Interviewer: The target is a HEPN AbiU2-like domain-containing protein from Acetobacter: MTISEEEGAYANRYLLFVYCLDTLAQDAIEQCRILQYYNVAWELKNDSLIDGYNTLSTGEKYLTSDQKYLIKTLLQNIENIPDEIINATNTRENHLKTMNDPVWTPLRFEARKLLDILAMETQRVHRLLNMDP

The starting nanobody, numbered sequentially like the target: QVQLQESGGGLVQAGGSLRLSCAASGSIFSILFMGWYRQAPGKEREFVAAIYTNGLTYYADSVKGRFTISRDNAKNTVYLQMNSLKPEDTAVYYCAVVKKDNVLKPYWGQGTQVTVSS

Predicted starting complex, target first:
């Protein structure tokens, strides 16, 4: 493996962000199953913002201008989710109610779109994960 | 630590099918994805397919439409259904587990040989 430390750091942040995008694209039931040990809305918002901004900051030379723009747009929309939704009482019953709130619907579409637009970069990053057995 | 047990390899005629299995055990929390890589003699190991714990899948172009990766979350087991096999698919197939904390250090299985004869 001949990738730089800089590209290695990017690859790590990038794949964590892809995981967040896929989780964000799921319906409410699946999101609650994936994040069942956490406060679902809070954790999904927090992880997406952290990994998304880290992907932007490390990905300057790996992402296109369009990809960066769409990522930043999604992160800004996530920042605008009302606090009362994010800070809803942390019970399993409330997790599902919270994730069924209509605010998540456009975010699911944006996440799916990003996964498609990023598909070639994701494939490239998977090829970087090559170690001897 | 993660332990991986692969099975399902073997000899098959071109056009045939095989199903590979890989069960993960040990420290299996924080898995990001499980997947398959392969290495033919004299070549570098190459990516084949990945399935993320939330269901997202990716495939190498050379296997799209012929191979299907799937997962049984209850058993922490990943499967690779390989259809329409070609001699070019002949390789040792390695199961991989990638954790969220360091994607550059996958855990690898011991490999299972797949041989596709003309």
């Amino acid at each position: 493996m001949t990738i730089s430390e800089e590209e290695g750091a990017y690859a790590n942040r990038y794949l964590l962000f892809v995981y967040c995008l896929d989780t964000l694209a799921q319906d409410a039931i699946e999101q609650c199953r994936i994040l069942q040990y956490y406060n679902v809305a809070w954790e999904l918002k927090n992880d997406s913002l952290i990994d998304g901004y880290n992907t932007l900051s490390t990905g300057e030379k790996y992402l296109t201008s369009d990809q960066k723009y769409l990522i930043k747009t999604l992160l800004q929309n996530i920042e605008n989710i009302p606090d009362e939704i994010i800070n809803a009482t942390n019970t399993r019953e409330n997790h599902l109610k919270t994730m069924n709130d209509p605010v998540w619907t456009p975010l699911r579409f944006e996440a799916r779109k990003l996964l498609d637009i990023l598909a070639m970069e994701t494939q490239r990053v998977h090829r970087l994960l090559n170690m001897d057995p | 630590q993660v332990q991986l047990q692969e099975s399902g390899g073997g000899l098959v005629q071109a056009g045939g099918s095989l199903r590979l299995s890989c069960a993960a055990s040990g420290s299996i929390f924080s898995i990001l994805f499980m997947g398959w890589y392969r290495q033919a003699p004299g070549k570098e190991r190459e990516f084949v397919a990945a399935i993320y714990t939330n269901g997202l899948t990716y495939y190498a172009d050379s296997v799209k439409g012929r191979f299907t990766i799937s997962r049984d979350n209850a058993k922490n087991t990943v499967y690779l259904q390989m259809n329409s096999l070609k001699p070019e698919d002949t390789a040792v197939y390695y199961c991989a587990v990638v954790k969220k904390d360091n994607v550059l250090k996958p855990y690898w299985g011991q490999g299972t040989q797949v041989t596709v004869s003309s």

Designer: All structures and binding effects here are computed predictions that experiments would have to confirm.

Interviewer: The first design carries p.Tyr58Val in CDR2, where tyrosine rests against the target's Thr122 and His126. What happens?

Designer: It is strongly favored by the calculation and becomes the parent. Valine keeps those contacts and adds Gln123, which also hydrogen-bonds to binder Asp61. Binder Asn54 and Val103 lose hydrogen bonds, but the smaller side chain probably fits this helix better.

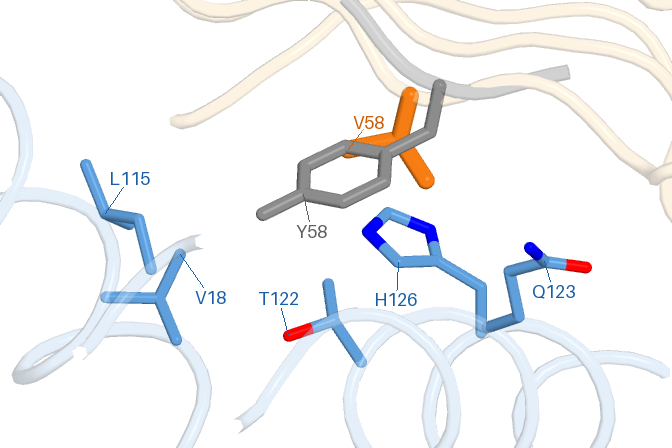
Binder p.Tyr58Val, old side chain gray and new orange, with target Thr122, Gln123 and His126 in blue. The close-ups each come from a single predicted structure, whose polar contacts are dashed; the text goes by what most predictions agree on, which may be fewer bonds.

Interviewer: What about p.Pro106Arg? This CDR3 proline only grazes target Leu129 and Met131.

Designer: It is predicted to bind much worse, with no reliable pose. Such light contacts explain little, but proline's rigidity may help shape the loop.

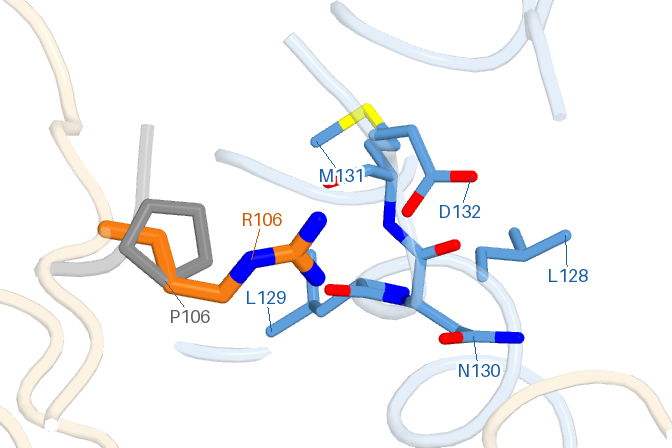
Binder p.Pro106Arg laid onto the parent's pose, near target Leu129 and Met131.

Interviewer: Next come p.Phe33Ala, p.Leu56Val and p.Leu104Ile. On the target, Phe33 contacts His126 and Leu129, Leu56 contacts Asp22, and Leu104 contacts Gly8.

Designer: The combination badly underperforms in silico and cannot be placed confidently. Shrinking or reshaping these hydrophobic side chains may loosen the fit, though no single mutation can be blamed.

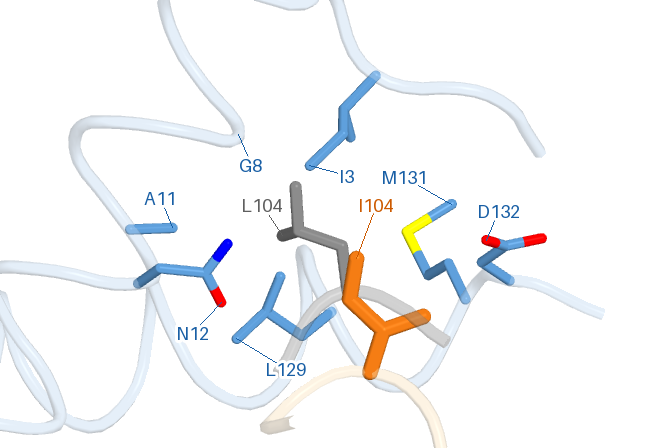
Binder p.Leu104Ile near target Gly8, Ala11 and Asn12.

Interviewer: And p.Tyr59Pro, where the CDR2 backbone hydrogen-bonds to target Gln123?

Designer: Predicted binding is essentially unchanged, so the parent stays. Proline only brushes Gln123, while binder Asn54 regains its hydrogen bond to target Asp22, possibly offsetting the lost bond.

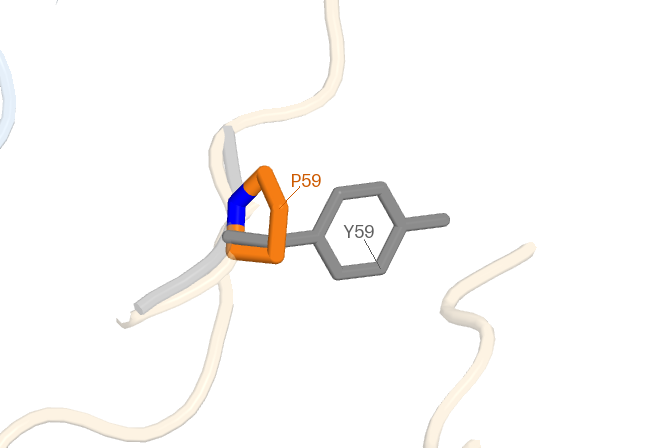
Binder p.Tyr59Pro, with no target residue close enough to draw.

Interviewer: Consider p.Phe33Tyr, p.Thr53Ala and p.Pro106Leu. Phe33 lies against target His126 and Leu129, Thr53 skims Tyr19, and Pro106 skims Leu129 and Met131.

Designer: The calculation strongly disfavors them, and no dependable pose emerges. The added hydroxyl might crowd the interface, or losing proline might again unsettle CDR3, but these effects can't be separated.

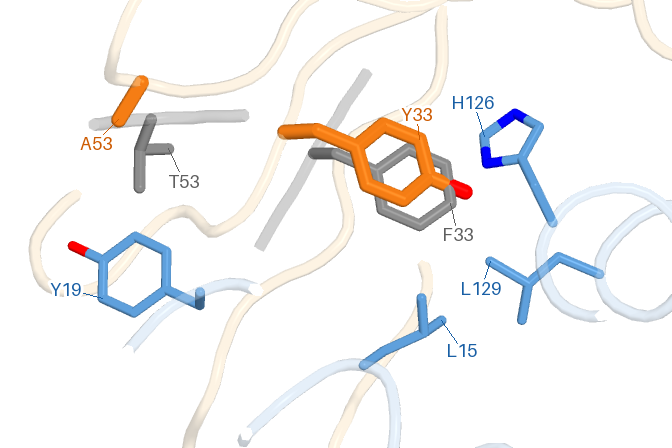
Binder p.Phe33Tyr and p.Thr53Ala near target Tyr19, His126 and Leu129.

Interviewer: Val103 in CDR3 sits against target Asn12 and Leu15. How does p.Val103Tyr fare?

Designer: It is predicted to bind far worse. Tyrosine leaves Leu15 and hardly reaches Asn12. Binder Leu104 gains target Ala11 and Leu129, but the Asp61 bond to target Gln123 disappears. The ring seems unable to occupy valine's niche.

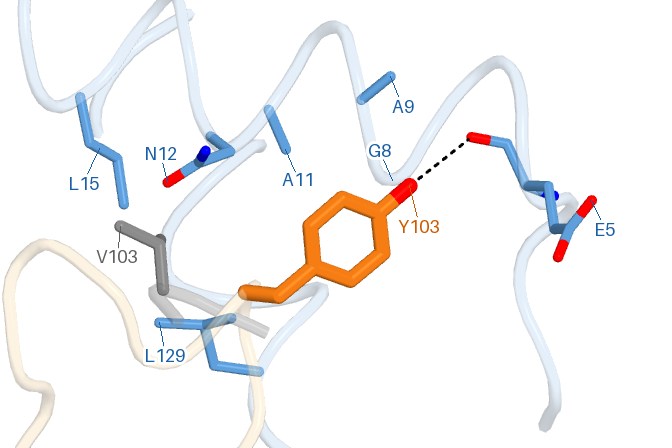
Binder p.Val103Tyr near target Asn12 and Leu15.

Interviewer: Now p.Tyr52Asp, p.Thr53Ser and p.Asn54Ile in CDR2. Tyr52 contacts target Tyr19 and hydrogen-bonds to His126, and Thr53 grazes Tyr19. Asn54 hydrogen-bonds to Thr23 and Tyr19's backbone, and contacts Asp22 and Ile34.

Designer: This design underperforms severely in silico, without a credible pose. Removing an aromatic ring along with several hydrogen-bonding groups plausibly dismantles the loop's hold.

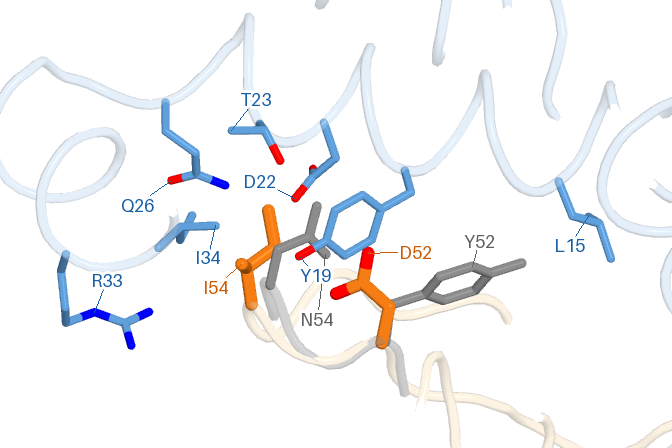
Binder p.Asn54Ile and p.Tyr52Asp laid onto the parent's pose, near target Tyr19, Asp22 and Thr23.

Interviewer: What of p.Asn54Arg, p.Val58Tyr and p.Pro106Lys? Asn54 has those same partners, Val58 meets target Thr122, Gln123 and His126, and Pro106 lightly touches Leu129 and Met131.

Designer: They are heavily disfavored by the calculation, despite salt bridges from Arg54 to target Asp22 and from Lys106 to target Asp132. Arg54 also approaches the like-charged target Arg112, and Tyr58 shifts away from Gln123 and His126. Undoing the earlier valine gain probably contributes.

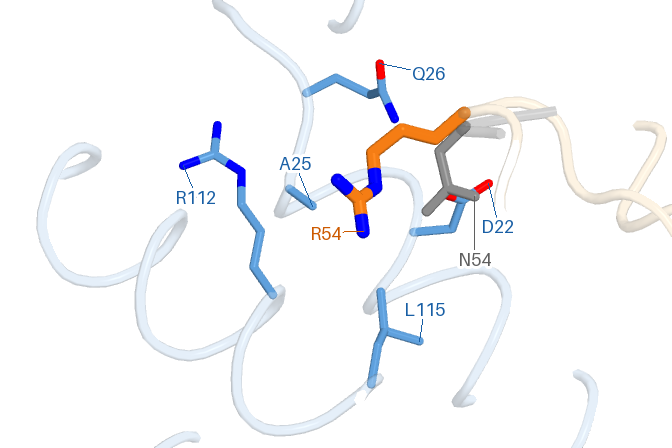
Binder p.Asn54Arg with the parent laid onto the new pose, near target Asp22, Gln26 and Arg112.

Interviewer: Gly55 in CDR2 makes faint contact with target Asp22. What does p.Gly55His do?

Designer: It is predicted to bind worse. Histidine only brushes Asp22 and Glu30, and binder Tyr37 loses target Leu129. This turn may need glycine's backbone freedom.

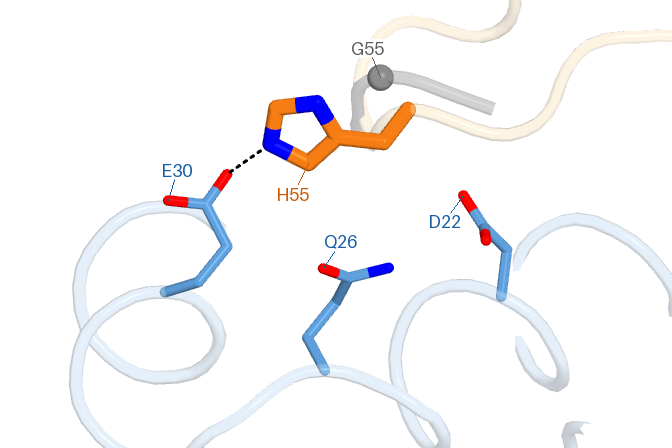
Binder p.Gly55His near target Asp22, Gln26 and Glu30.

Interviewer: And p.Val103Ser, replacing the valine against target Asn12 and Leu15?

Designer: It underperforms by a wide margin in silico. Serine loses Leu15 and scarcely touches Asn12. Binder Asp101 and Leu104 pick up Asn12, but the Asp61 bond to target Gln123 goes again. A small polar group apparently can't replace valine's hydrophobic contact.

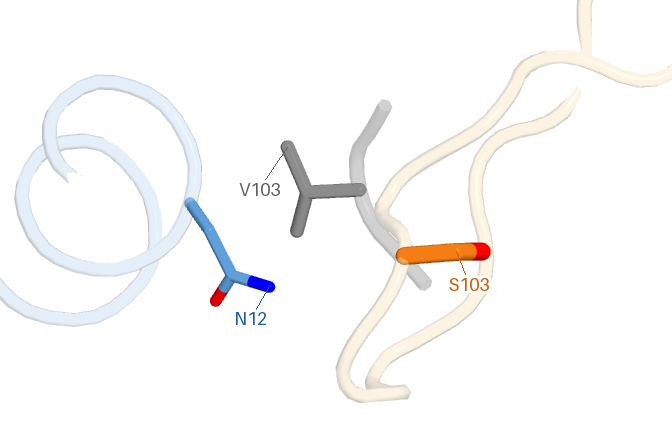
Binder p.Val103Ser with the parent laid onto the new pose, beside target Asn12.

Interviewer: Take p.Ser30Arg, p.Asn54His and p.Leu104Val. Ser30 has no stable partner, Asn54 bonds to target Tyr19 and Thr23, and Leu104 rests on target Gly8.

Designer: The calculation strongly disfavors the set. Arg30 grazes target Tyr38, and Val104 keeps Gly8 while adding Leu129. His54 retains Tyr19 and Ile34 but loses Asp22 and Thr23. That loss may matter, though the contacts don't clearly explain so large a drop.

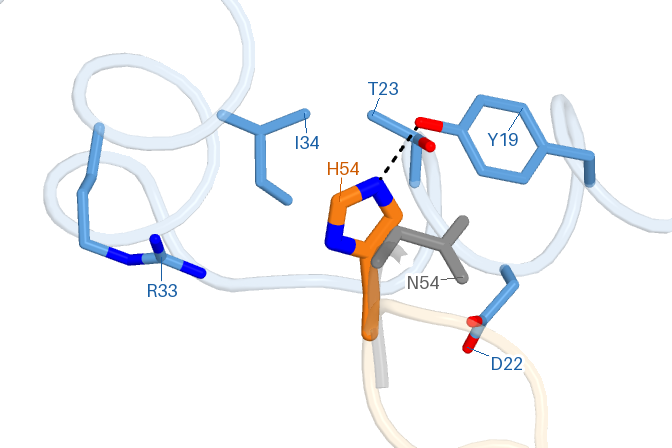
Binder p.Asn54His near target Tyr19, Asp22, Thr23 and Ile34.

Interviewer: What about p.Tyr52Leu alone? The tyrosine touches target Tyr19 and hydrogen-bonds to His126.

Designer: It is predicted to bind much worse, and its placement is uncertain. Leucine is hydrophobic, but probably lacks the reach and hydroxyl needed to link those two helices.

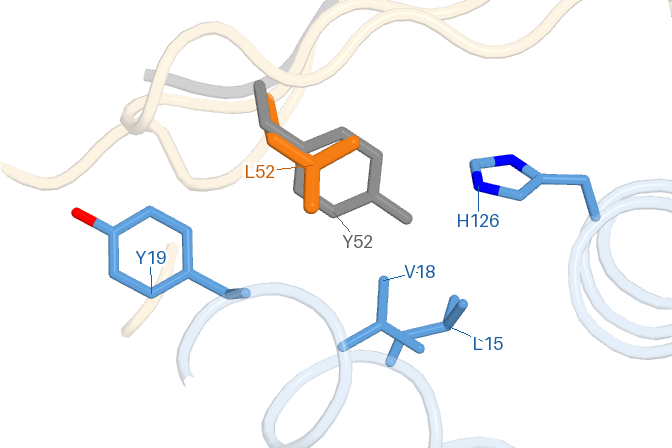
Binder p.Tyr52Leu laid onto the parent's pose, near target Tyr19 and His126.

Interviewer: Then there are p.Phe33Leu, p.Asn54Ala and p.Lys105Asn. Phe33 contacts target His126 and Leu129, Asn54 bonds to Tyr19 and Thr23, and Lys105 brushes Met131.

Designer: This design outperforms the parent in silico and replaces it, carrying all three mutations forward alongside Val58. Leu33 keeps His126, and Asn105 has no lasting contact. Ala54 nestles against target Asp22 and Gln26, hydrogen-bonding to them through its backbone. Binder Phe29, Tyr52 and Thr53 gain packing against target Tyr37, Val18 and Tyr19, respectively. Smaller side chains may let the loops settle closer, but the credit belongs to the set.

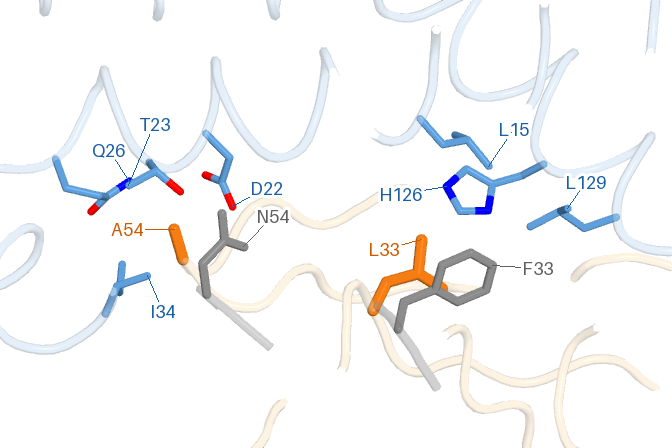
Binder p.Asn54Ala and p.Phe33Leu near target Asp22, Gln26 and His126.

Interviewer: In this parent, Phe29 of CDR1 leans on target Tyr37 and Tyr38. What follows from p.Phe29Asp?

Designer: The calculation is about neutral, and the parent is retained. Aspartate loses both contacts, while binder Phe47 gains target Gln123. The aromatic patch appears dispensable.

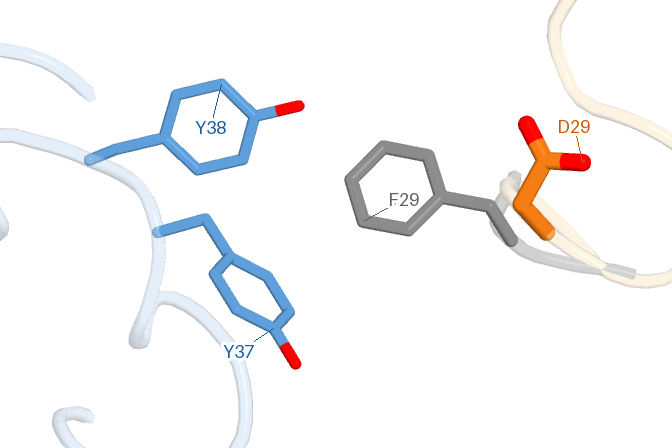
Binder p.Phe29Asp near target Tyr37 and Tyr38.

Interviewer: How about p.Gly55Asn, p.Lys100Val and p.Leu104Thr? Gly55's backbone bonds to target Asp22, Lys100 lies along Leu16 and Tyr19, and Leu104 meets Gly8 and Asn12.

Designer: Together they are predicted to bind far worse. Asn55 loses the hydrogen bond, Val100 loses Tyr19, and Thr104 loses Gly8. The losses may add up, with the shorter CDR3 side chains covering less of the helix.

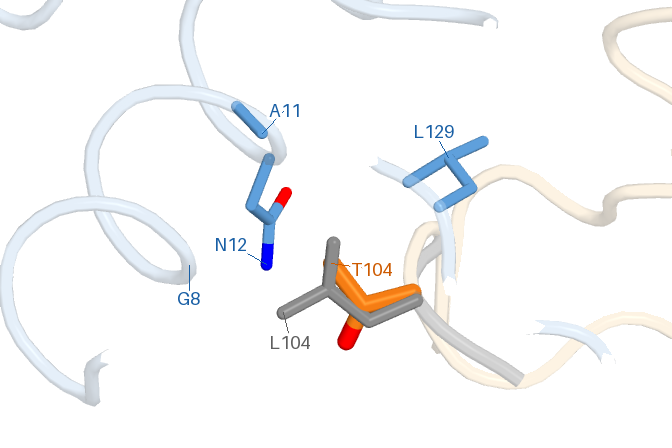
Binder p.Leu104Thr near target Gly8 and Asn12.

Interviewer: And p.Phe29His, p.Val58Asp and p.Val103Asn? Phe29 touches target Tyr37 and Tyr38; Val58 touches Thr122, Gln123 and His126; Val103 touches Asn12, Leu15 and Leu16.

Designer: They are disfavored by the calculation. Asp58 hydrogen-bonds to Gln123 and His126, and binder Lys100 gains a salt bridge to target Asp47. However, His29 only skims Tyr37, Asn103 disengages, and binder Leu33 and Leu56 lose target His126 and Leu115. The new polar contacts seemingly don't repay the lost packing.

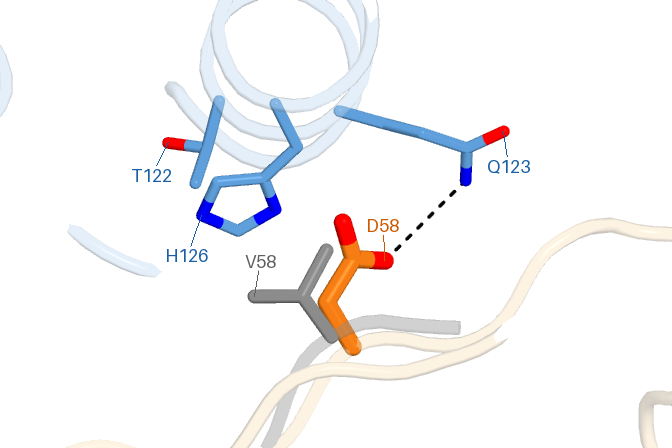
Binder p.Val58Asp near target Thr122, Gln123 and His126.

Interviewer: What does p.Val103Met do to valine's contacts with target Asn12, Leu15 and Leu16?

Designer: The design underperforms in silico. Methionine keeps Asn12 and Leu16 but misses Leu15, and binder Leu56 loses target Leu115. Every replacement here gives up Leu15, suggesting that valine's compact, branched shape matters as well as its hydrophobicity.

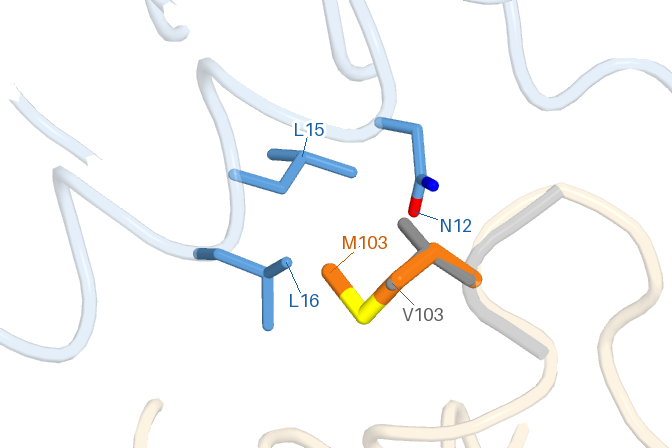
Binder p.Val103Met near target Asn12, Leu15 and Leu16.

Interviewer: And p.Tyr52Arg? Tyrosine now contacts target Val18 and Tyr19 and hydrogen-bonds to His126.

Designer: It is strongly disfavored by the calculation, with no trustworthy pose. Arginine is long and can donate hydrogen bonds, but its charge and flexibility probably suit this partly hydrophobic site poorly.

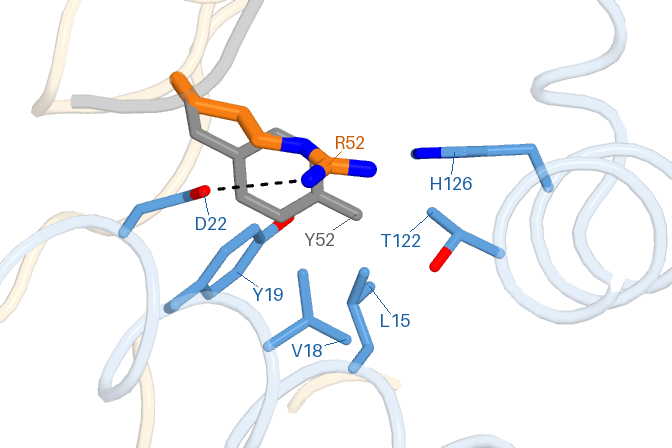
Binder p.Tyr52Arg near target Val18, Tyr19 and His126.

Interviewer: Which design comes out best overall?

Designer: The one with p.Phe33Leu, p.Asn54Ala, p.Tyr58Val and p.Lys105Asn. It has a confidently modelled interface and is predicted to bind far better than the starting nanobody.

Its sequence is: QVQLQESGGGLVQAGGSLRLSCAASGSIFSILLMGWYRQAPGKEREFVAAIYTAGLTVYADSVKGRFTISRDNAKNTVYLQMNSLKPEDTAVYYCAVVKKDNVLNPYWGQGTQVTVSS

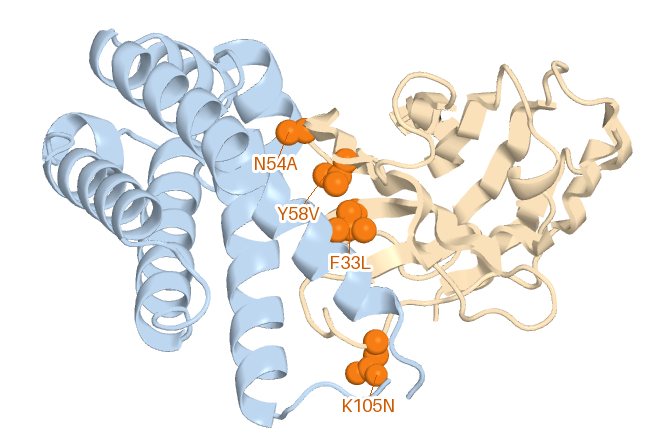
The final complex, target pale blue and binder pale orange, with side chains that differ from the start as orange spheres.

Interviewer: What does this target want from a binder?

Designer: The predictions favor close packing along its helices from Gly8 to Gln26 and from Thr122 to Asn130. Binder Tyr52 links them, with an aromatic ring against Val18 and Tyr19 and a hydrogen bond to His126. Compact valines suit position 58, against Thr122, Gln123 and His126, and position 103, against Leu15. Small residues at 54 and 55 appear to let the backbone bond to Asp22, although Ala54's benefit is never isolated.

The best model also rests binder Leu32, Lys100 and Leu104 on the first of those helices, and Leu33 and framework Tyr37, Arg45 and Phe47 on the second. Positions 29 and 59 each tolerate the substitution tried alone there.

The calculations argue against replacing Tyr52, Val103, Gly55 or Pro106, restoring tyrosine at 58, or giving up snug packing for extra salt bridges.